The target was a phage protein.

Target sequence: MSMEDMQEEIELWEINTQSFTVFNSMSTQWRTGMGGATGLDYAVLPVVMELLDVEQDDRKRVFGDVRLMEQEALDTMADARD

Starting antibody Fv, with the heavy (H:) and light (L:) chains each numbered sequentially: VH: QVQLQESGPGLVKPSETLSLTCTVSGFSVSINSWHWVRQAPGKGLEWLGVIISEDISYYNTPFTSRLTISVDTSKNQFSLKLSSVTAADTAVYYCARADNGAFDHWGQGTLVTVSS VL: EIVLTQSPDFQSVTPKEKVTITCRASQSVGNNLHWYQQKPDQSPKLLIKHASTLQSGIPSRFSGSGSGTDFTLTINSLEAEDAATYYCQQSSGGLYTFGQGTKLEIK

The predicted pose of the binder on its target:
Amino acid sequence: MSMEDMQEEIELWEINTQSFTVFNSMSTQWRTGMGGATGLDYAVLPVVMELLDVEQDDRKRVFGDVRLMEQEALDTMADARD
Amino acid sequence: QVQLQESGPGLVKPSETLSLTCTVSGFSVSINSWHWVRQAPGKGLEWLGVIISEDISYYNTPFTSRLTISVDTSKNQFSLKLSSVTAADTAVYYCARADNGAFDHWGQGTLVTVSS
Amino acid sequence: EIVLTQSPDFQSVTPKEKVTITCRASQSVGNNLHWYQQKPDQSPKLLIKHASTLQSGIPSRFSGSGSGTDFTLTINSLEAEDAATYYCQQSSGGLYTFGQGTKLEIK
Repeated sequence: MSMEDMQEEIELWEINTQSFTVFNSMSTQWRTGMGGATGLDYAVLPVVMELLDVEQDDRKRVFGDVRLMEQEALDTMADARD
Repeated sequence: QVQLQESGPGLVKPSETLSLTCTVSGFSVSINSWHWVRQAPGKGLEWLGVIISEDISYYNTPFTSRLTISVDTSKNQFSLKLSSVTAADTAVYYCARADNGAFDHWGQGTLVTVSS
Repeated sequence: EIVLTQSPDFQSVTPKEKVTITCRASQSVGNNLHWYQQKPDQSPKLLIKHASTLQSGIPSRFSGSGSGTDFTLTINSLEAEDAATYYCQQSSGGLYTFGQGTKLEIK
């Protein structure tokens, strides 16, 4: 394994950890309807990204990752109600 | 029914700290985001900052060095402290709840005058 | 910072007329633009959220339109009780901002 390969793995790990940290910082921001959670309050997301030092160039990717994690969480909540 | 009510001293001396509390009823302060907005006499609305959780708050740029917003979940309250005040900080102060970025509930507002 | 510029600053209007207020953002805010009414000595009241969604309890004579940078609040048949100052507010970035306000008076 080269030094360049290690650097790439560290960067990927950091990216995944960052998106997960952003998602977890949204834990109080679930919007609810009659059937339970409907999604996150995305008006809060820019503030969370700013406070977690998400670089401007990374924010589109992190937003996309949070949306994926949101969908997985919603699917899990729906399955638990079954 | 969600209700917000500001409280605190209406008169503060220059260079001292302005301190206000917003009491929330009908909803948990632990959920959603909670904001402070002010309005100087005869002027427009100015957003001051937000608290999202005990450890997550964010302030408008001019206030980053002077403003602290905190939450007390046991009392269902959140608070504002603005240090080193001047006459320019004289305003009506509002607390508000945001839902997806829109302020759907506001307190009645409290006038704070900064005067010797 | 996203600057919101309202037009006009002031308008004197006759009851039953249609009133249009604009809000222009210095950069795109998508649909994250909200409108408030504030009467003297009162708290602001949410009228329209997300550009065009009427808030519960608000009369249907109020409507909103636009996206991106150009937004409009419309009052289709002005009533005397609509004399107030109107503000737009954006929630697209981490820093929320308000327009400077538009004051409506009744002739």

All structures and binding outcomes here are predictions from computed models of the interface, not measurements.

## Design 1: H:N32Y

H:N32, in CDR-H1, formed backbone hydrogen bonds with target loop residues T28 and Q29. Replacing it with tyrosine was predicted to stabilize the complex, and this design became the parent. H:Y32 kept those bonds, packed against target R31 and added a hydrogen bond to the backbone of target T32. The ring probably helped by giving the long arginine side chain a broad surface to rest on.

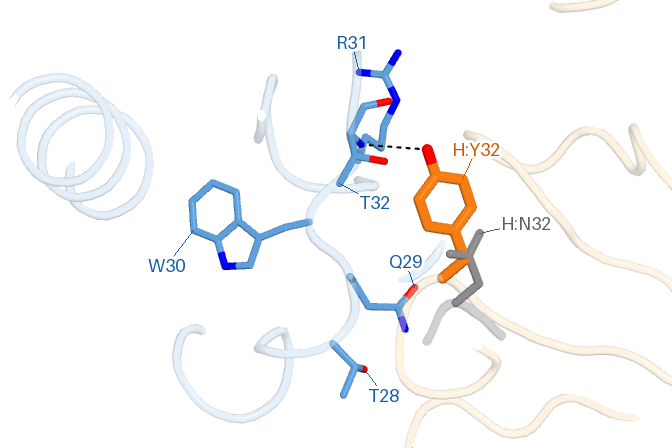
H:N32Y with target T28, Q29, W30, R31 and T32, showing the old side chain in gray, the new one in orange and the target residues in blue. In every panel, a dashed line is a polar contact in that particular model; some don't hold up in repeat predictions, and the text doesn't count them.

## Design 2: L:S91M

L:S91, a CDR-L3 residue that only grazed target A43, was changed to methionine. The prediction was a strong destabilization, so the parent was retained. The variant could not be placed reliably on the target, leaving no contacts to explain the loss.

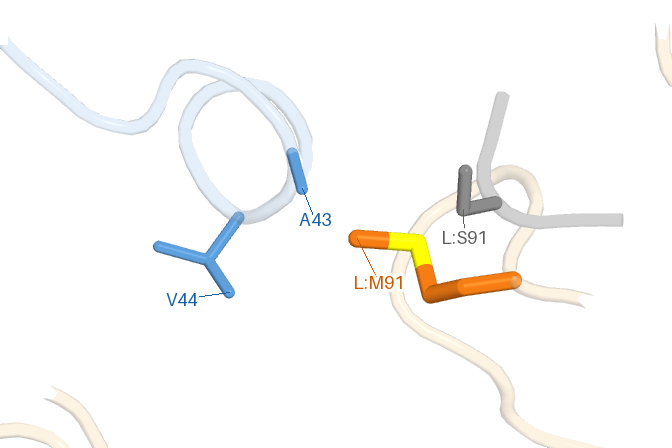
L:S91M with target A43 and V44.

## Design 3: L:S91E

The same serine, with its slight contact to target A43, was next replaced by glutamate. Predicted stability was essentially unchanged, and serine stayed. L:E91 still just brushed A43. Elsewhere, H:Y58 traded target E50 and L51 for V44, H:N100 gained packing against target D41, and H:Y32 lost its bond to target T32. These shifts may have offset one another. Since glutamate was tolerated, length alone seems unlikely to explain the methionine result.

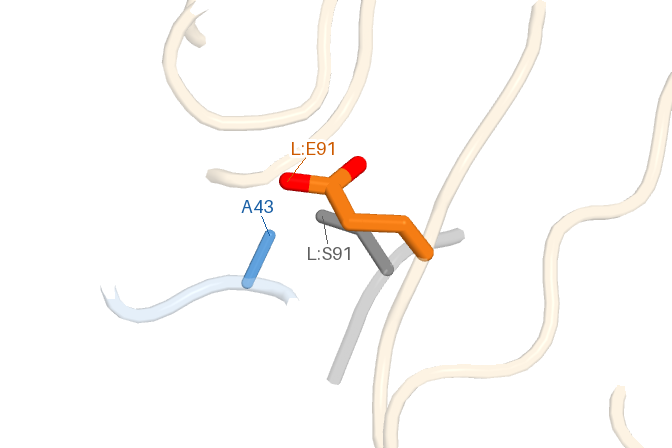
L:S91E with target A43.

## Design 4: L:S92G

Glycine replaced L:S92, which lay at the edge of contact with target P46. This substitution was predicted to destabilize the complex greatly and was dropped. Modeling gave no dependable binding arrangement. Glycine frees the backbone and may have loosened CDR-L3, but no contacts were available to support that idea.

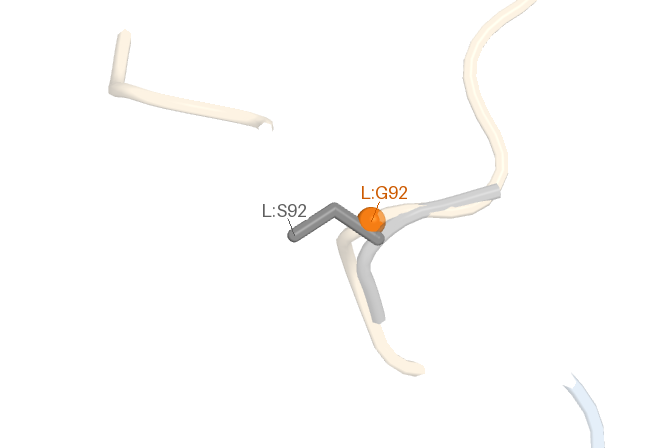
L:S92G, with the variant superimposed on the parent's pose.

## Design 5: L:G93Q

The neighboring L:G93, also in marginal contact with target P46, became glutamine. A large destabilization was predicted, and the parent stood. How the variant would sit on the target was uncertain. The loop may need a backbone conformation that favors glycine, or may lack room for a long side chain here.

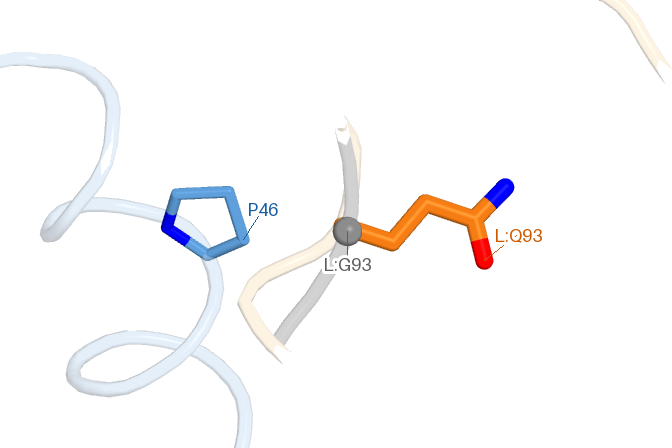
L:G93Q superimposed on the parent's pose, with target P46.

## Design 6: L:S92I

Isoleucine was then placed at L:S92, where serine had skimmed target P46. It was predicted to destabilize the complex severely and was not kept. Again, no trustworthy pose emerged. With both a smaller and a bulkier replacement faring badly, serine's size or hydroxyl may matter for loop shape, as its faint target contact explained little.

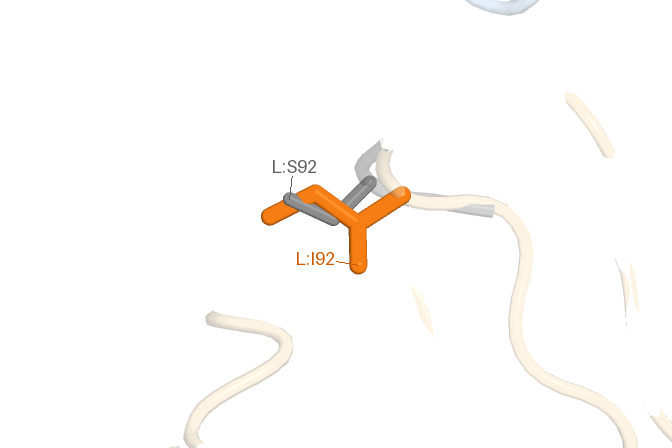
The L:S92I substitution in close-up.

## Design 7: H:I52L

H:I52, in CDR-H2, made backbone hydrogen bonds to target T28 and Q29 and packed against Q29, V44 and V47. Exchanging it for leucine was predicted to destabilize the complex sharply, so isoleucine remained. The variant's contacts could not be assigned with confidence. Because these residues are isomers, the result suggests that isoleucine's branching close to the backbone suited this spot between the target's loop and helix.

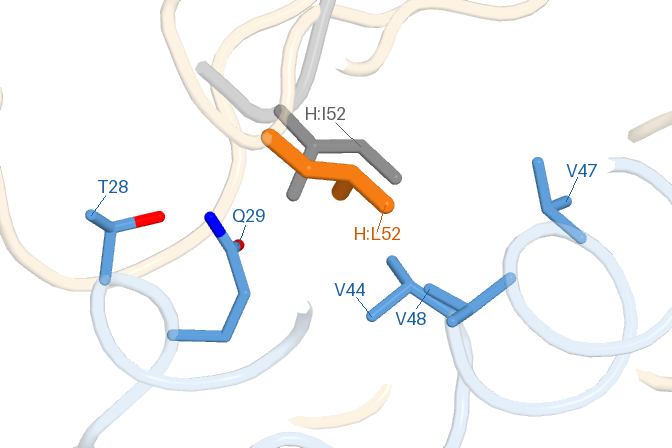
H:I52L with target T28, Q29, V44, V47 and V48.

## Design 8: H:I56L

The same exchange was made farther along CDR-H2 at H:I56, which rested against target S25. Here it was predicted to stabilize the complex, giving a new parent. H:L56 retained the S25 contact and also reached target L51. Leucine branches farther from the backbone, which probably brought its methyl groups against that nonpolar helix residue.

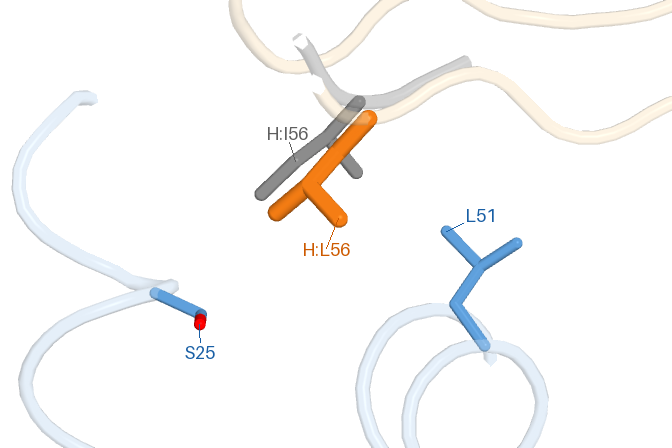
H:I56L with target S25 and L51.

## Design 9: L:Y96W

L:Y96, in CDR-L3, had hydrogen-bonded to the backbone of target A43 in the starting model but made only glancing contact with it in the parent. Tryptophan at this position was predicted to stabilize the complex and was carried forward. L:W96 packed against A43, its larger ring system likely covering the alanine methyl group more fully.

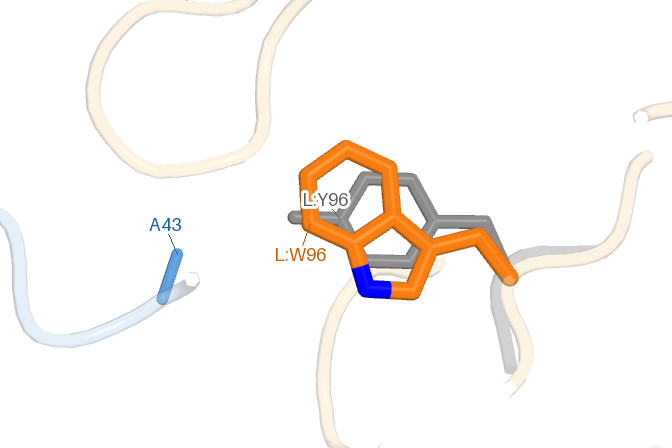
L:Y96W with target A43.

## Design 10: H:S57M

Methionine replaced H:S57, a CDR-H2 residue that scarcely reached target L51. The substitution was predicted neither to stabilize nor to destabilize the complex appreciably, and the parent was kept. H:M57 made the same marginal contact, so the added nonpolar length apparently found nothing more to pack against.

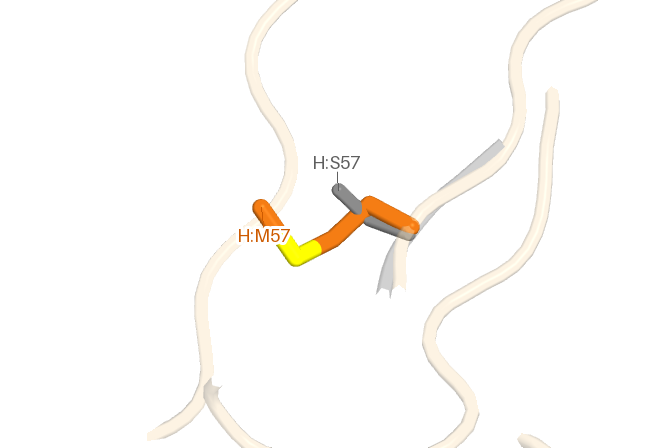
The H:S57M substitution in close-up.

## Design 11: H:N100S

H:N100, in CDR-H3, packed against target D41 and made a backbone hydrogen bond to it. Shortening it to serine left predicted stability about level, and asparagine stayed. H:S100 preserved the hydrogen bond but lost the packing, while L:W96 gained contact with target V44. Either the asparagine side chain contributed little or the new contact made up for it.

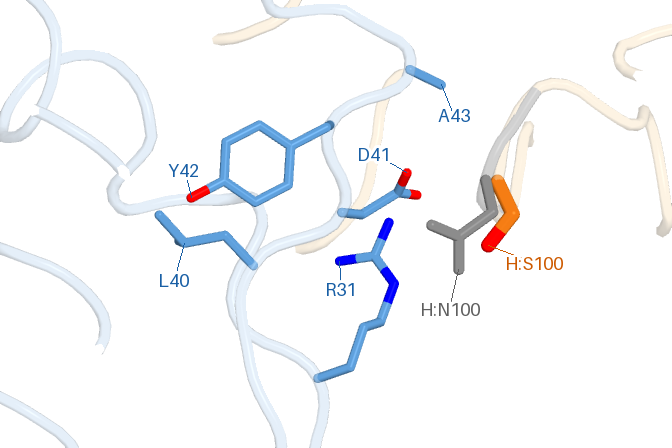
H:N100S with target R31, L40, D41, Y42 and A43.

## Design 12: L:G94A

L:G94, in CDR-L3, lightly touched target P46 and V47 and was changed to alanine. The added methyl group was predicted to stabilize the complex, and this design became the parent. L:A94 now packed against both helix residues. It probably filled a small nonpolar gap, and it may also have made the loop less flexible.

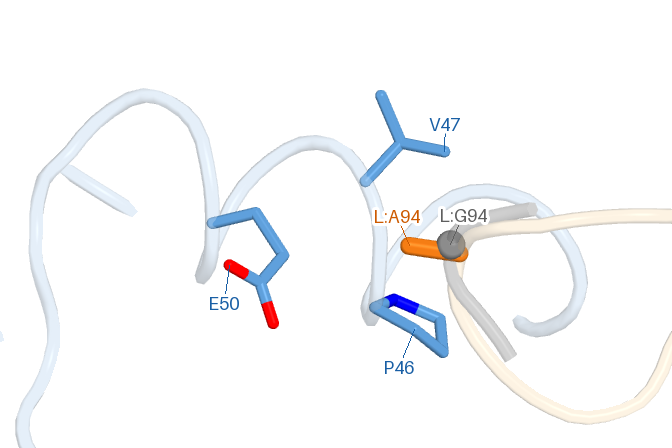
L:G94A with target P46, V47 and E50.

## Design 13: H:Y32K

In the parent, H:Y32 lay against target R31 and held backbone hydrogen bonds with T28 and Q29. Lysine in its place was predicted to destabilize the complex, so tyrosine was retained. The backbone bonds survived, but the R31 packing disappeared. Losing the ring was the likely cost, perhaps compounded by placing a positive charge near arginine.

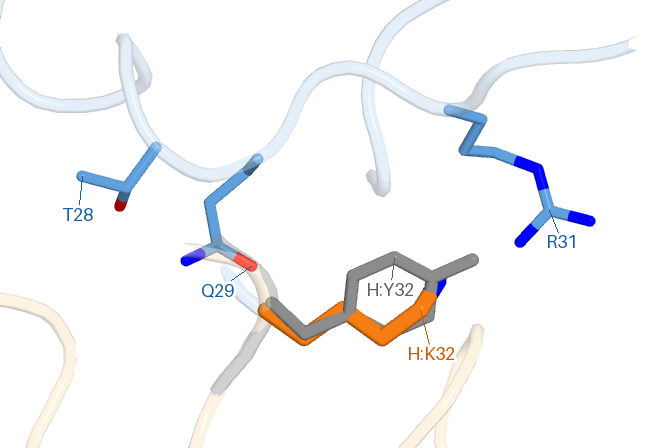
H:Y32K with target T28, Q29 and R31.

## Design 14: H:D99Q

H:D99, in CDR-H3, formed a salt bridge with target R31 while sitting near the like-charged target D41. A change to neutral glutamine was predicted to destabilize the complex and was set aside. H:Q99 hardly contacted either residue. The attraction to R31 was apparently worth more than any relief from repulsion by D41.

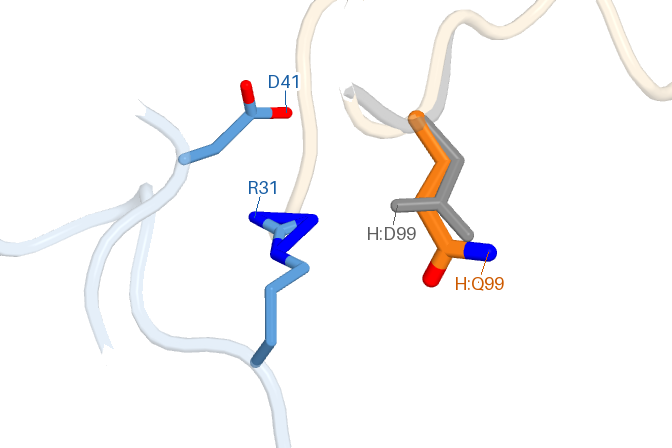
H:D99Q with target R31 and D41.

## Design 15: H:Y58W

H:Y58, in CDR-H2, lay across target helix residues V47, E50 and L51 and was enlarged to tryptophan. The complex was predicted to be about as stable as before, and the parent was unchanged. H:W58 touched the same residues, suggesting that tyrosine already covered the useful surface.

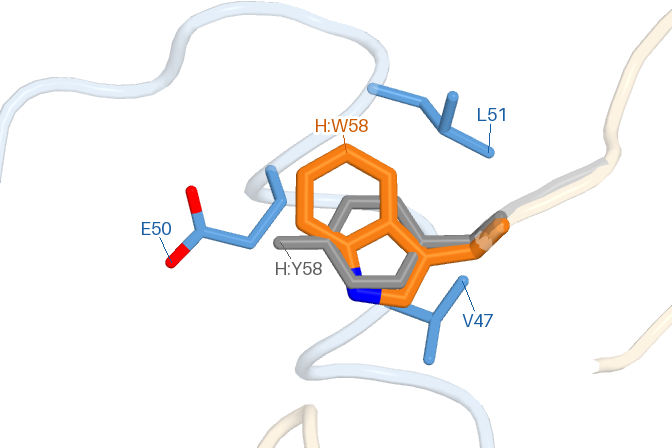
H:Y58W with target V47, E50 and L51.

## The final design and the target's preferences

The best design combined H:N32Y/H:I56L/L:G94A/L:Y96W. Together these substitutions were predicted to stabilize the complex greatly relative to the start, and the interface was modeled with confidence.

Final sequence: VH: QVQLQESGPGLVKPSETLSLTCTVSGFSVSIYSWHWVRQAPGKGLEWLGVIISEDLSYYNTPFTSRLTISVDTSKNQFSLKLSSVTAADTAVYYCARADNGAFDHWGQGTLVTVSS VL: EIVLTQSPDFQSVTPKEKVTITCRASQSVGNNLHWYQQKPDQSPKLLIKHASTLQSGIPSRFSGSGSGTDFTLTINSLEAEDAATYYCQQSSGALWTFGQGTKLEIK

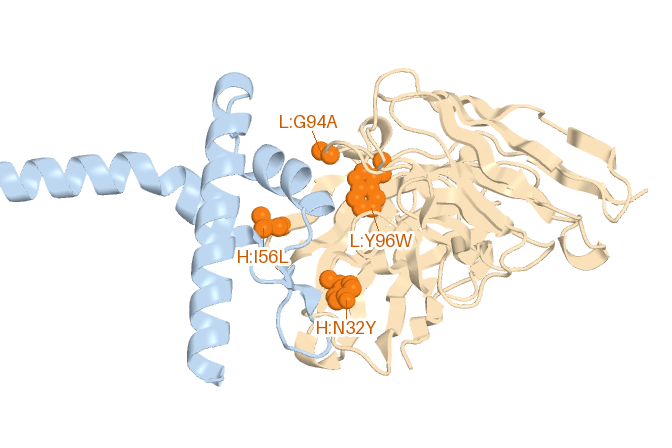
The whole final complex, with the target in pale blue, the binder in pale orange and the side chains that differ from the start as orange spheres.

The predictions favored a binder that engaged two neighboring surfaces. Along the target's T28–R31 stretch, they favored backbone hydrogen bonds from H:Y32 and H:I52, with target R31 held by both an aromatic ring, H:Y32, and a negative charge, H:D99. Nearby, H:N100 bonded to target D41, a role that serine could also fill.

On the target's helical surface, they favored closely fitted nonpolar side chains: a large ring at L:W96 against A43, a methyl group at L:A94 against P46 and V47, isoleucine at H:I52 against V44 and V47, and leucine at H:L56 spanning S25 and L51. H:V50 and the aromatic H:Y58 completed the packing around target V47.

The models argued most strongly against leucine at H:I52, methionine at L:S91, glycine or isoleucine at L:S92 and glutamine at L:G93, so slight contact with the target did not make a position safe to change. They also disfavored lysine at H:Y32 and glutamine at H:D99, while extra bulk at H:S57 or H:Y58 brought no predicted benefit.